# Mutating a minibinder against a Stage 0 sporulation protein A homolog

The target was the Stage 0 sporulation protein A homolog from Ruthenibacterium.

Target sequence: MAHILMVKNDADKNSVLTKLLKEQGHCVDEVFCVQEACEKETQDTYDLLIMDALLSDGDCFSLCRSLPQGVPVVFCGSYEEVMEKSPRMAAQEEEYLILPLTPAALQARVAMLLACAPKQKECCIGNCKIDFVRRLVTREGENVALTPQEYSVLATLARHPHRAMSREALLQLAWGYRYCGDTRTVDVHIQKIRKKLDLAKWIQTVYKLGYRLEYSVPA

Starting binder sequence: MEEFFKKFKKLSLKFEKDGIEYYVFAFKNKNGEEKYKVFAFEKGKLLYIAIINEYELKLLRKQ

Here is the predicted structure of the unmutated complex.
Amino acid sequence: MAHILMVKNDADKNSVLTKLLKEQGHCVDEVFCVQEACEKETQDTYDLLIMDALLSDGDCFSLCRSLPQGVPVVFCGSYEEVMEKSPRMAAQEEEYLILPLTPAALQARVAMLLACAPKQKECCIGNCKIDFVRRLVTREGENVALTPQEYSVLATLARHPHRAMSREALLQLAWGYRYCGDTRTVDVHIQKIRKKLDLAKWIQTVYKLGYRLEYSVPA
Amino acid sequence: MEEFFKKFKKLSLKFEKDGIEYYVFAFKNKNGEEKYKVFAFEKGKLLYIAIINEYELKLLRKQ
Repeated sequence: MAHILMVKNDADKNSVLTKLLKEQGHCVDEVFCVQEACEKETQDTYDLLIMDALLSDGDCFSLCRSLPQGVPVVFCGSYEEVMEKSPRMAAQEEEYLILPLTPAALQARVAMLLACAPKQKECCIGNCKIDFVRRLVTREGENVALTPQEYSVLATLARHPHRAMSREALLQLAWGYRYCGDTRTVDVHIQKIRKKLDLAKWIQTVYKLGYRLEYSVPA
Repeated sequence: MEEFFKKFKKLSLKFEKDGIEYYVFAFKNKNGEEKYKVFAFEKGKLLYIAIINEYELKLLRKQ
């Protein structure tokens, strides 16, 4: 469900946590120091960082400040490990997981962290950028005029990526209420969006299902 | 448990949901924003420590 970066103190530490996260359907990458985490962050996009509470090989706060889009960060450790850091923990605005956790407790806490993460303020698709706060779209750095409904369809697809959305779902979500009208309206808006933004590769027609937006298209 | 609470002036809220006890301490961060430090316990064992805002606290309390 989510892409998680685990920053571990050593290869064997917290291996049960990694296994549980993978069993719960998450994609988990592991690194073993803050420097590796910084490198990985430039190569991939993560939804959550889980850091060993005892990590001391670099400035973990520097990594946290370099993270895009307010990716949530949580520190993990045994009760003893967290409590030995008590003055630091008590005085700081940091979140902690106390190990060991049951699978259910882990699943619930991770789901809450992901749900409460700051919403994505923008995204990039091909040569385009969507600013969700200002409801603006640029192509190669220049504003492209979209009608309110064209924007709403694009934004709906961008917030539900990598899955086919029916014409009925798009009508409901983009027009804001139940709509029992002509599905050709969706098709017309998709064609206009594709043309105005040159997004035919990224906005795909899925035969008999509807439309799907992919953030990445293999070269 | 007791050592966590010695560092805080006053418990702001305590509640239980789905077998988990939550102890909540209000504070203001360096920017003057009100935040809540949450300690979650299950059967006396600390599960996690979270720093949340008022909106997130409302979500946590919903049944």

All structures and outcomes here were predicted by a model, and none has been tested experimentally.

## M1→F, F4→Y, K37→M, E56→K

The first candidate combined M1→F, F4→Y, K37→M and E56→K, and the predicted effect was neutral. The mutations spanned the binder's N terminus, both helices and third strand. Neither this candidate nor the starting design could be placed reliably on the target, and the start remained the parent.

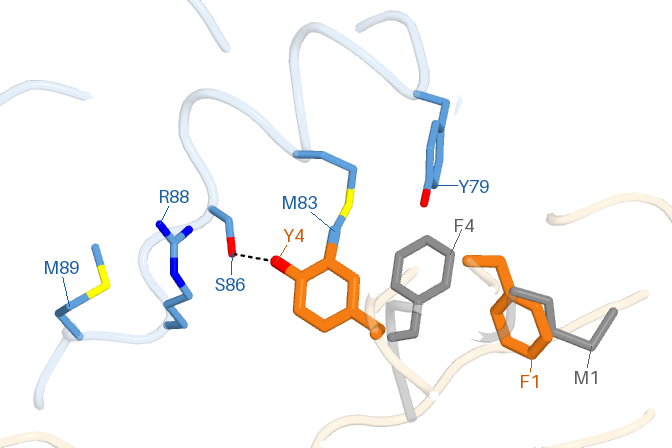
Binder mutations F4→Y and M1→F, with old side chains in gray, new ones in orange, and target Y79, M83, S86 and M89 in blue. Throughout, dashed lines are the polar contacts of just the one model drawn; a bond that most other predictions lack is treated as absent in the text.

## L47→Y

L47→Y, in a binder loop, made the modelled interaction weaker. An aromatic ring replaced a branched aliphatic side chain, but without a trustworthy complex the loss could not be traced to a contact. Leucine stayed.

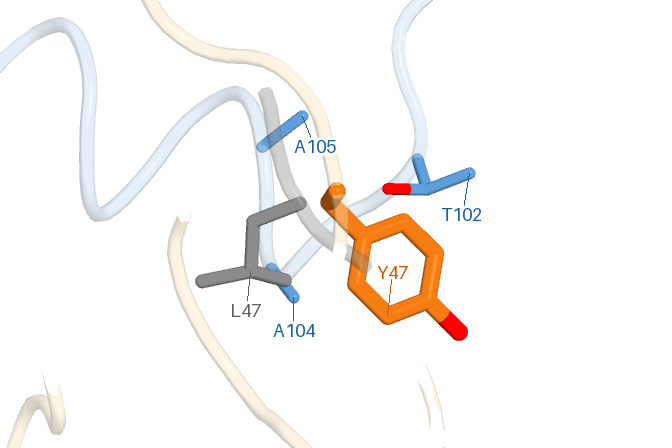
L47→Y near target T102, A104 and A105, with the old binder superposed on the new pose.

## F27→D, Y48→R, A50→D, L60→N

Together, F27→D, Y48→R, A50→D and L60→N were expected to hurt. Placement remained uncertain, and the set was dropped. Putting charged or polar groups at four largely hydrophobic positions in the strands and second helix may have compromised the binder's own fold.

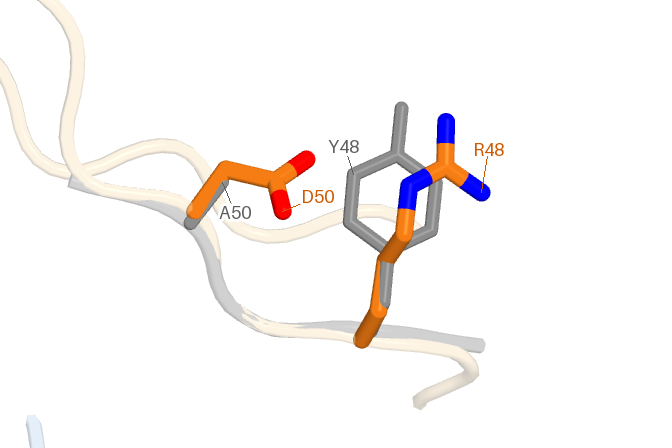
Y48→R and A50→D, with the old binder superposed on the new pose and no target residue near enough to draw.

## M1→F, N29→A, L46→A

A candidate with M1→F, N29→A and L46→A was less likely to bind, by the model. It enlarged the first residue and trimmed side chains in the second strand and a loop. No dependable interface was available to explain the result, and the parent stood.

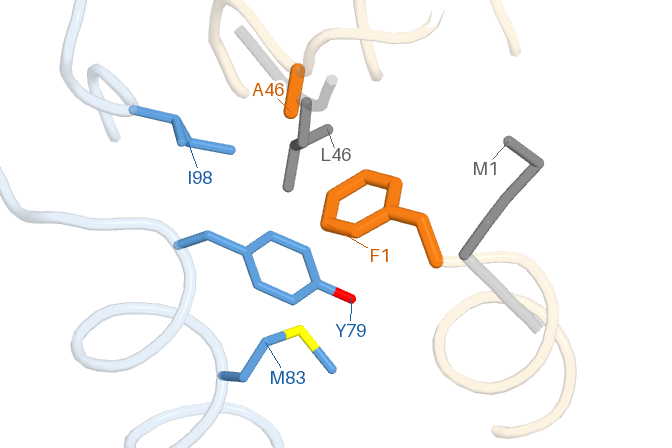
L46→A and M1→F with target Y79, M83 and I98.

## K7→R

K7→R, in the binder's first helix, left the prediction about where it was. The swap preserved the positive charge, left the docking unresolved and was not kept.

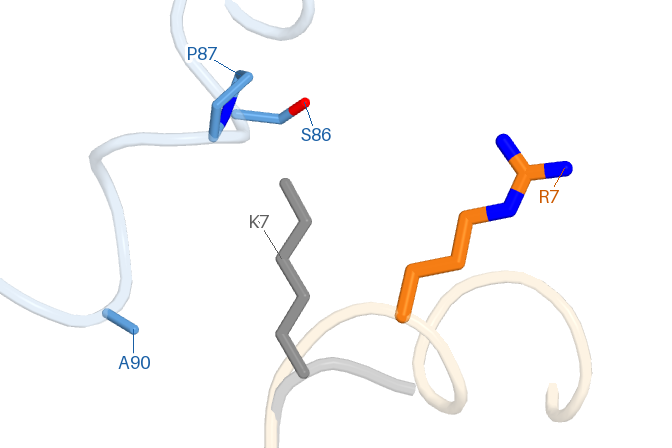
K7→R with target S86, P87 and A90.

## M1→V, L46→M, L47→M

For M1→V, L46→M and L47→M, the predicted effect was negative. All three loop positions stayed hydrophobic while changing shape. With the binder's position still undefined, none could be singled out, and all were discarded.

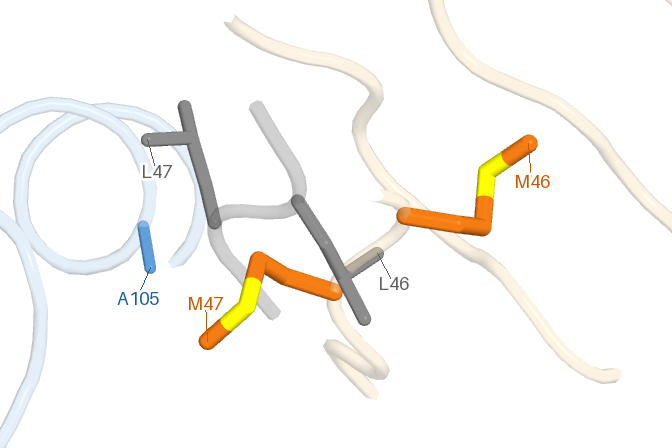
L47→M and L46→M near target A105, with the old binder superposed on the new pose.

## K7→Y, Y48→R, E56→N

With K7→Y, Y48→R and E56→N, the modelled interaction got weaker, so the start was still the parent. Again there were no reliable contacts to read. This was another setback involving arginine at binder position 48, in the fourth strand, though other mutations accompanied it both times.

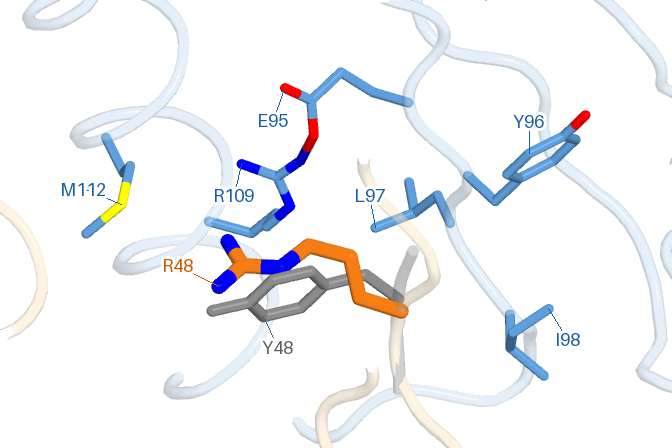
Y48→R with target E95, Y96, L97, I98, R109 and M112.

## F27→R

F27→R made little predicted difference. Trading an aromatic ring for a positive charge on the binder's second strand did not settle it on the target, and phenylalanine was retained.

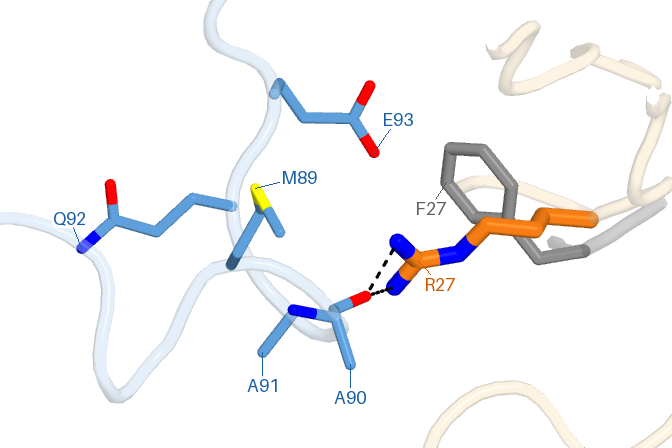
F27→R with target M89, A90, Q92 and E93.

## K37→R

K37→R, on the third strand, made the binder far more likely to bind, by the model. A well-defined complex appeared, in which binder R37 hydrogen-bonded to the backbone of target M89 and Q92, where a helix gave way to a loop.

The end of a helix exposes carbonyl oxygens, and arginine's flat guanidinium group can bridge them more readily than lysine's amine. Since the charge was unchanged, that geometry probably made the difference. This candidate became the parent.

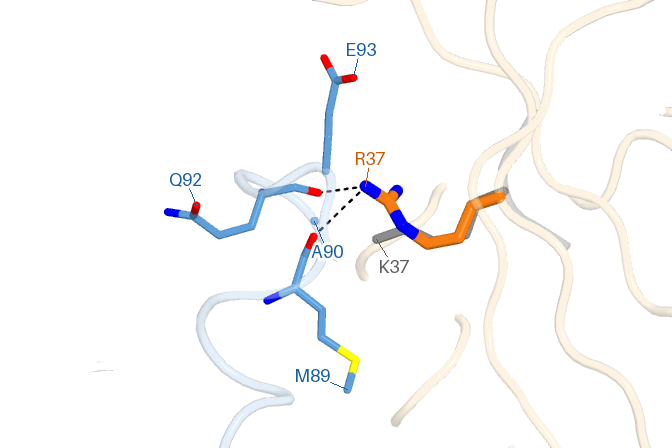
K37→R with target M89, A90, Q92 and E93.

## F4→Y, F27→Y, R37→Y, A50→K

Combining F4→Y, F27→Y, R37→Y and A50→K had a negative predicted effect, and the binder shifted on the target. Binder Y37 gave up the arginine's backbone bonds, lying instead against target M83 and S86 and hydrogen-bonding to the latter. Binder residue 4 moved from target M83, S86 and M89 to Y79, and residue 27 from target E93 to P87. Binder K50 only grazed target E94 and E95.

Binder F8 also left target M89 and A90 for M83, and new contacts from binder Y48 to target E95 and R109 did not compensate. Losing the arginine was a plausible cause, though not isolated here. The parent was kept.

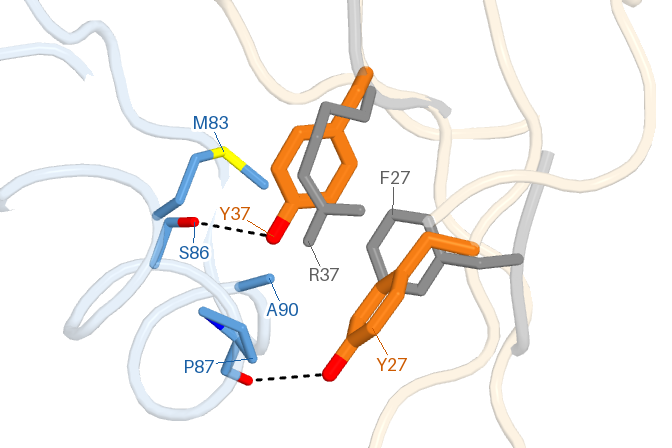
R37→Y and F27→Y with target M83, S86, P87 and A90, the old binder superposed on the new pose.

## F4→I

On its own, F4→I was expected neither to help nor to hurt. The smaller side chain in the first helix still rested against target M83 and M89 but no longer reached S86, and binder K7 lost its bond to that serine's backbone. An aromatic ring thus seemed dispensable here, but the parent was unchanged.

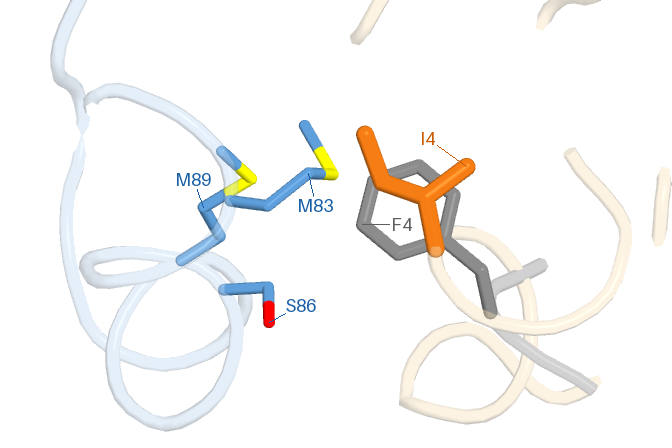
F4→I with target M83, S86 and M89.

## F4→I, K7→Q, L47→Q, I52→L

The modelled interaction got stronger with this set of mutations, F4→I, K7→Q, L47→Q and I52→L. Binder Q47 kept the main-chain hydrogen bond to target I98 and the contact with L101, while adding packing against A105 and hydrogen bonds to the backbone and side chain of T102. Glutamine seemed to suit this loop because it offers methylenes for packing and an amide for polar partners.

At binder position 7, glutamine exchanged target S86 for backbone bonds to M89 and A90, and leaned on M89. Binder I4 covered target M83 and M89, while binder L52 just brushed target R109. Elsewhere, binder E42 bonded to target T102, binder A50 met target R109, and the backbone of binder I51 bonded to target E95.

F4→I had been neutral alone, which pointed toward the other mutations without distinguishing among them. All four passed into the new parent.

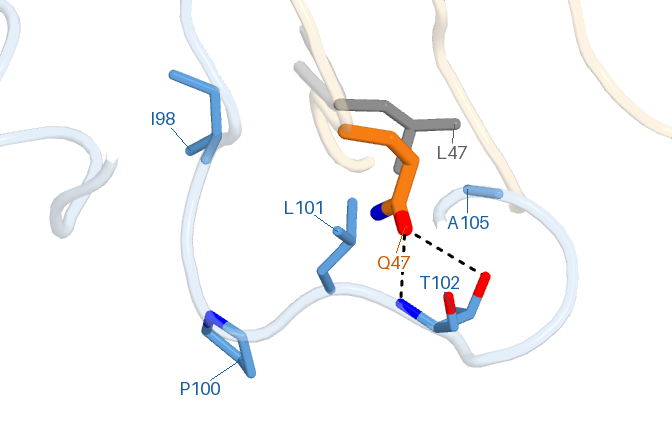
L47→Q with target I98, L101, T102 and A105.

## Q7→F, Q47→Y, L59→N

Q7→F, Q47→Y and L59→N made the candidate far less likely to bind, by the model, and it no longer docked convincingly. Bulky rings replaced both hydrogen-bonding amides, and the second helix lost a leucine that had lightly contacted target M112 and C116. Tyrosine at binder position 47 had also been unfavorable alone, making it a suspect, but any of the three could have contributed. None was kept.

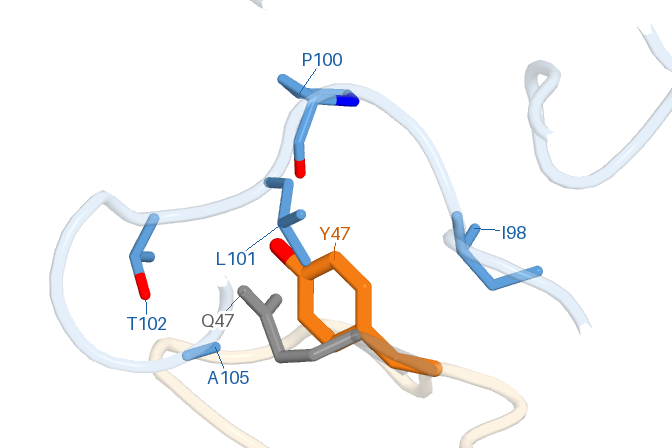
Q47→Y with target I98, L101, T102 and A105, the candidate superposed on the parent's pose.

## K9→G, E21→I, A40→P

K9→G, E21→I and A40→P made the candidate more likely to bind, by the model. These binder positions, in a loop and the second and third strands, had no persistent contact with the target before or after.

The interface changed elsewhere. Binder R37 gained packing and a backbone bond at target A90, and binder I49 reached target I98, while binder I51 lost its bond to target E95. A small adjustment of the fold might have been responsible, but the contacts did not reveal which mutation mattered. This became the parent.

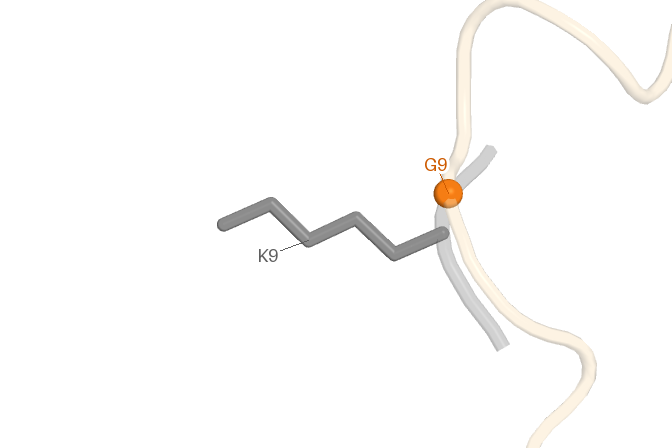
K9→G, with no target residue near enough to draw.

## E3→P

The predicted effect of E3→P was neutral. Proline, often tolerated at the start of a helix, skimmed target Y79 and M83, where glutamate had made no lasting contact. Binder E56 lost its packing against target M112, and the mutation was not adopted.

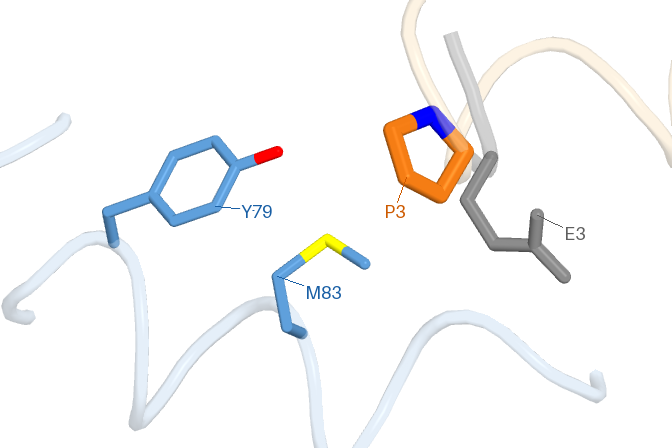
E3→P with target Y79 and M83.

## E34→L

After E34→L, the modelled interaction was essentially unchanged. Neither side chain at this third-strand position engaged the target consistently, so the added hydrophobic surface presumably had nothing to cover. The parent kept its glutamate.

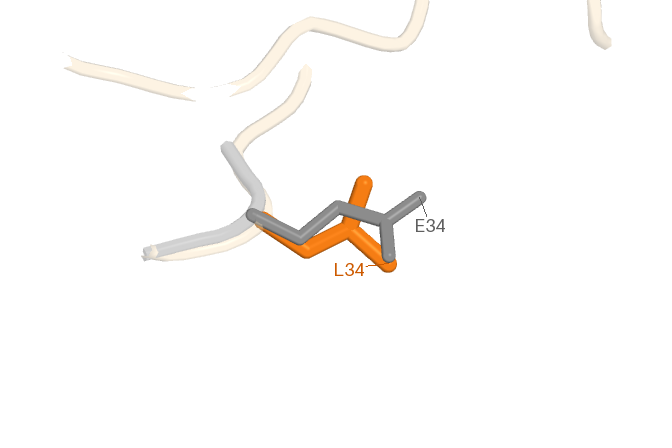
E34→L, with no target residue within drawing range.

## L46→T

L46→T had a strongly negative predicted effect. The leucine in this binder loop had nestled against target Y79 and I98, and with threonine the complex became uncertain. Being shorter, β-branched and polar, threonine probably could not fill that hydrophobic site. Alanine and methionine here had also appeared in weaker candidates, though alongside other mutations. Leucine was retained.

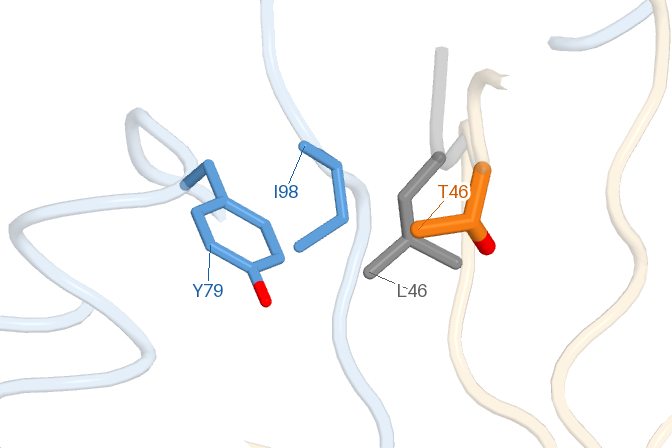
L46→T with target Y79 and I98.

## E2→Y, E3→P, F5→L

With E2→Y, E3→P and F5→L, the candidate was about as likely to bind as the parent, by the model. Binder positions 2 and 5 in the first helix stayed out of the interface, and P3 again made only glancing contact with target Y79 and M83. Binder Q7 lost its packing against target A90. The parent was not replaced.

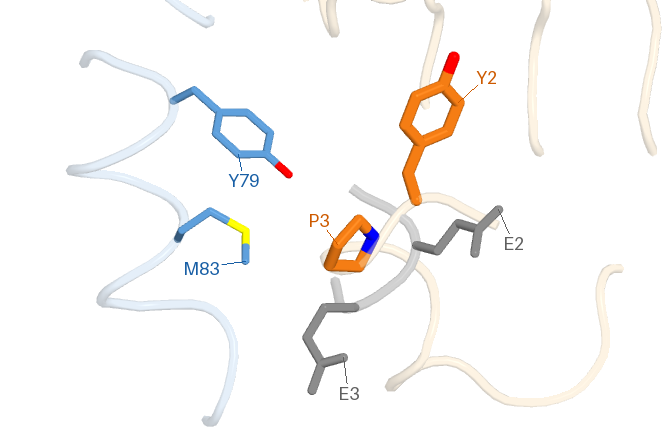
E3→P and E2→Y with target Y79 and M83.

## The best design and what the predictions favor

The best design carried F4→I, K7→Q, K9→G, E21→I, K37→R, A40→P, L47→Q and I52→L. By the model, it was far more likely to bind than the start, and its interface was predicted with confidence.

Final binder sequence: MEEIFKQFGKLSLKFEKDGIIYYVFAFKNKNGEEKYRVFPFEKGKLQYIAILNEYELKLLRKQ

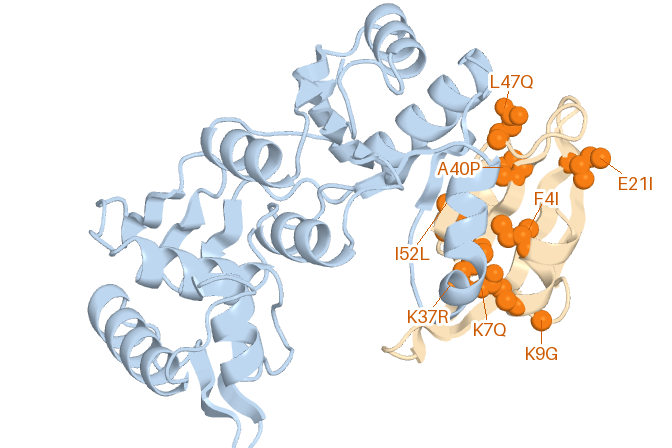
The whole final complex, with the target in pale blue, the binder in pale orange and side chains that differ from the start as orange spheres.

The predictions favor hydrogen-bond donors aimed at the target's backbone around M89, A90 and Q92. Arginine at binder position 37 has the clearest support, as the only single mutation to bring a large gain. Glutamine at position 7 reaches the same helix end, and glutamine at 47 works alongside binder E42 at target T102, although neither glutamine was tested alone.

They also favor hydrophobic cover: leucine at binder position 46 against target Y79 and I98, isoleucine or phenylalanine at 4 against target M83 and M89, and binder F8 against target M89 and A90. Main-chain bonds from binder Q47 and I49 to target I98 and Y96 pair the binder with the target's strand. Around that pairing, binder Y48 and A50 meet target R109, binder F27 and I51 meet target E93, and binder L52 and E56 meet target M112.

The predictions argue against a short polar side chain such as threonine at binder position 46, against tyrosine at 47, and against giving up arginine at 37, even for lysine. Less certainly, because these came with other mutations, they disfavor aromatic rings at position 7 and arginine at 48.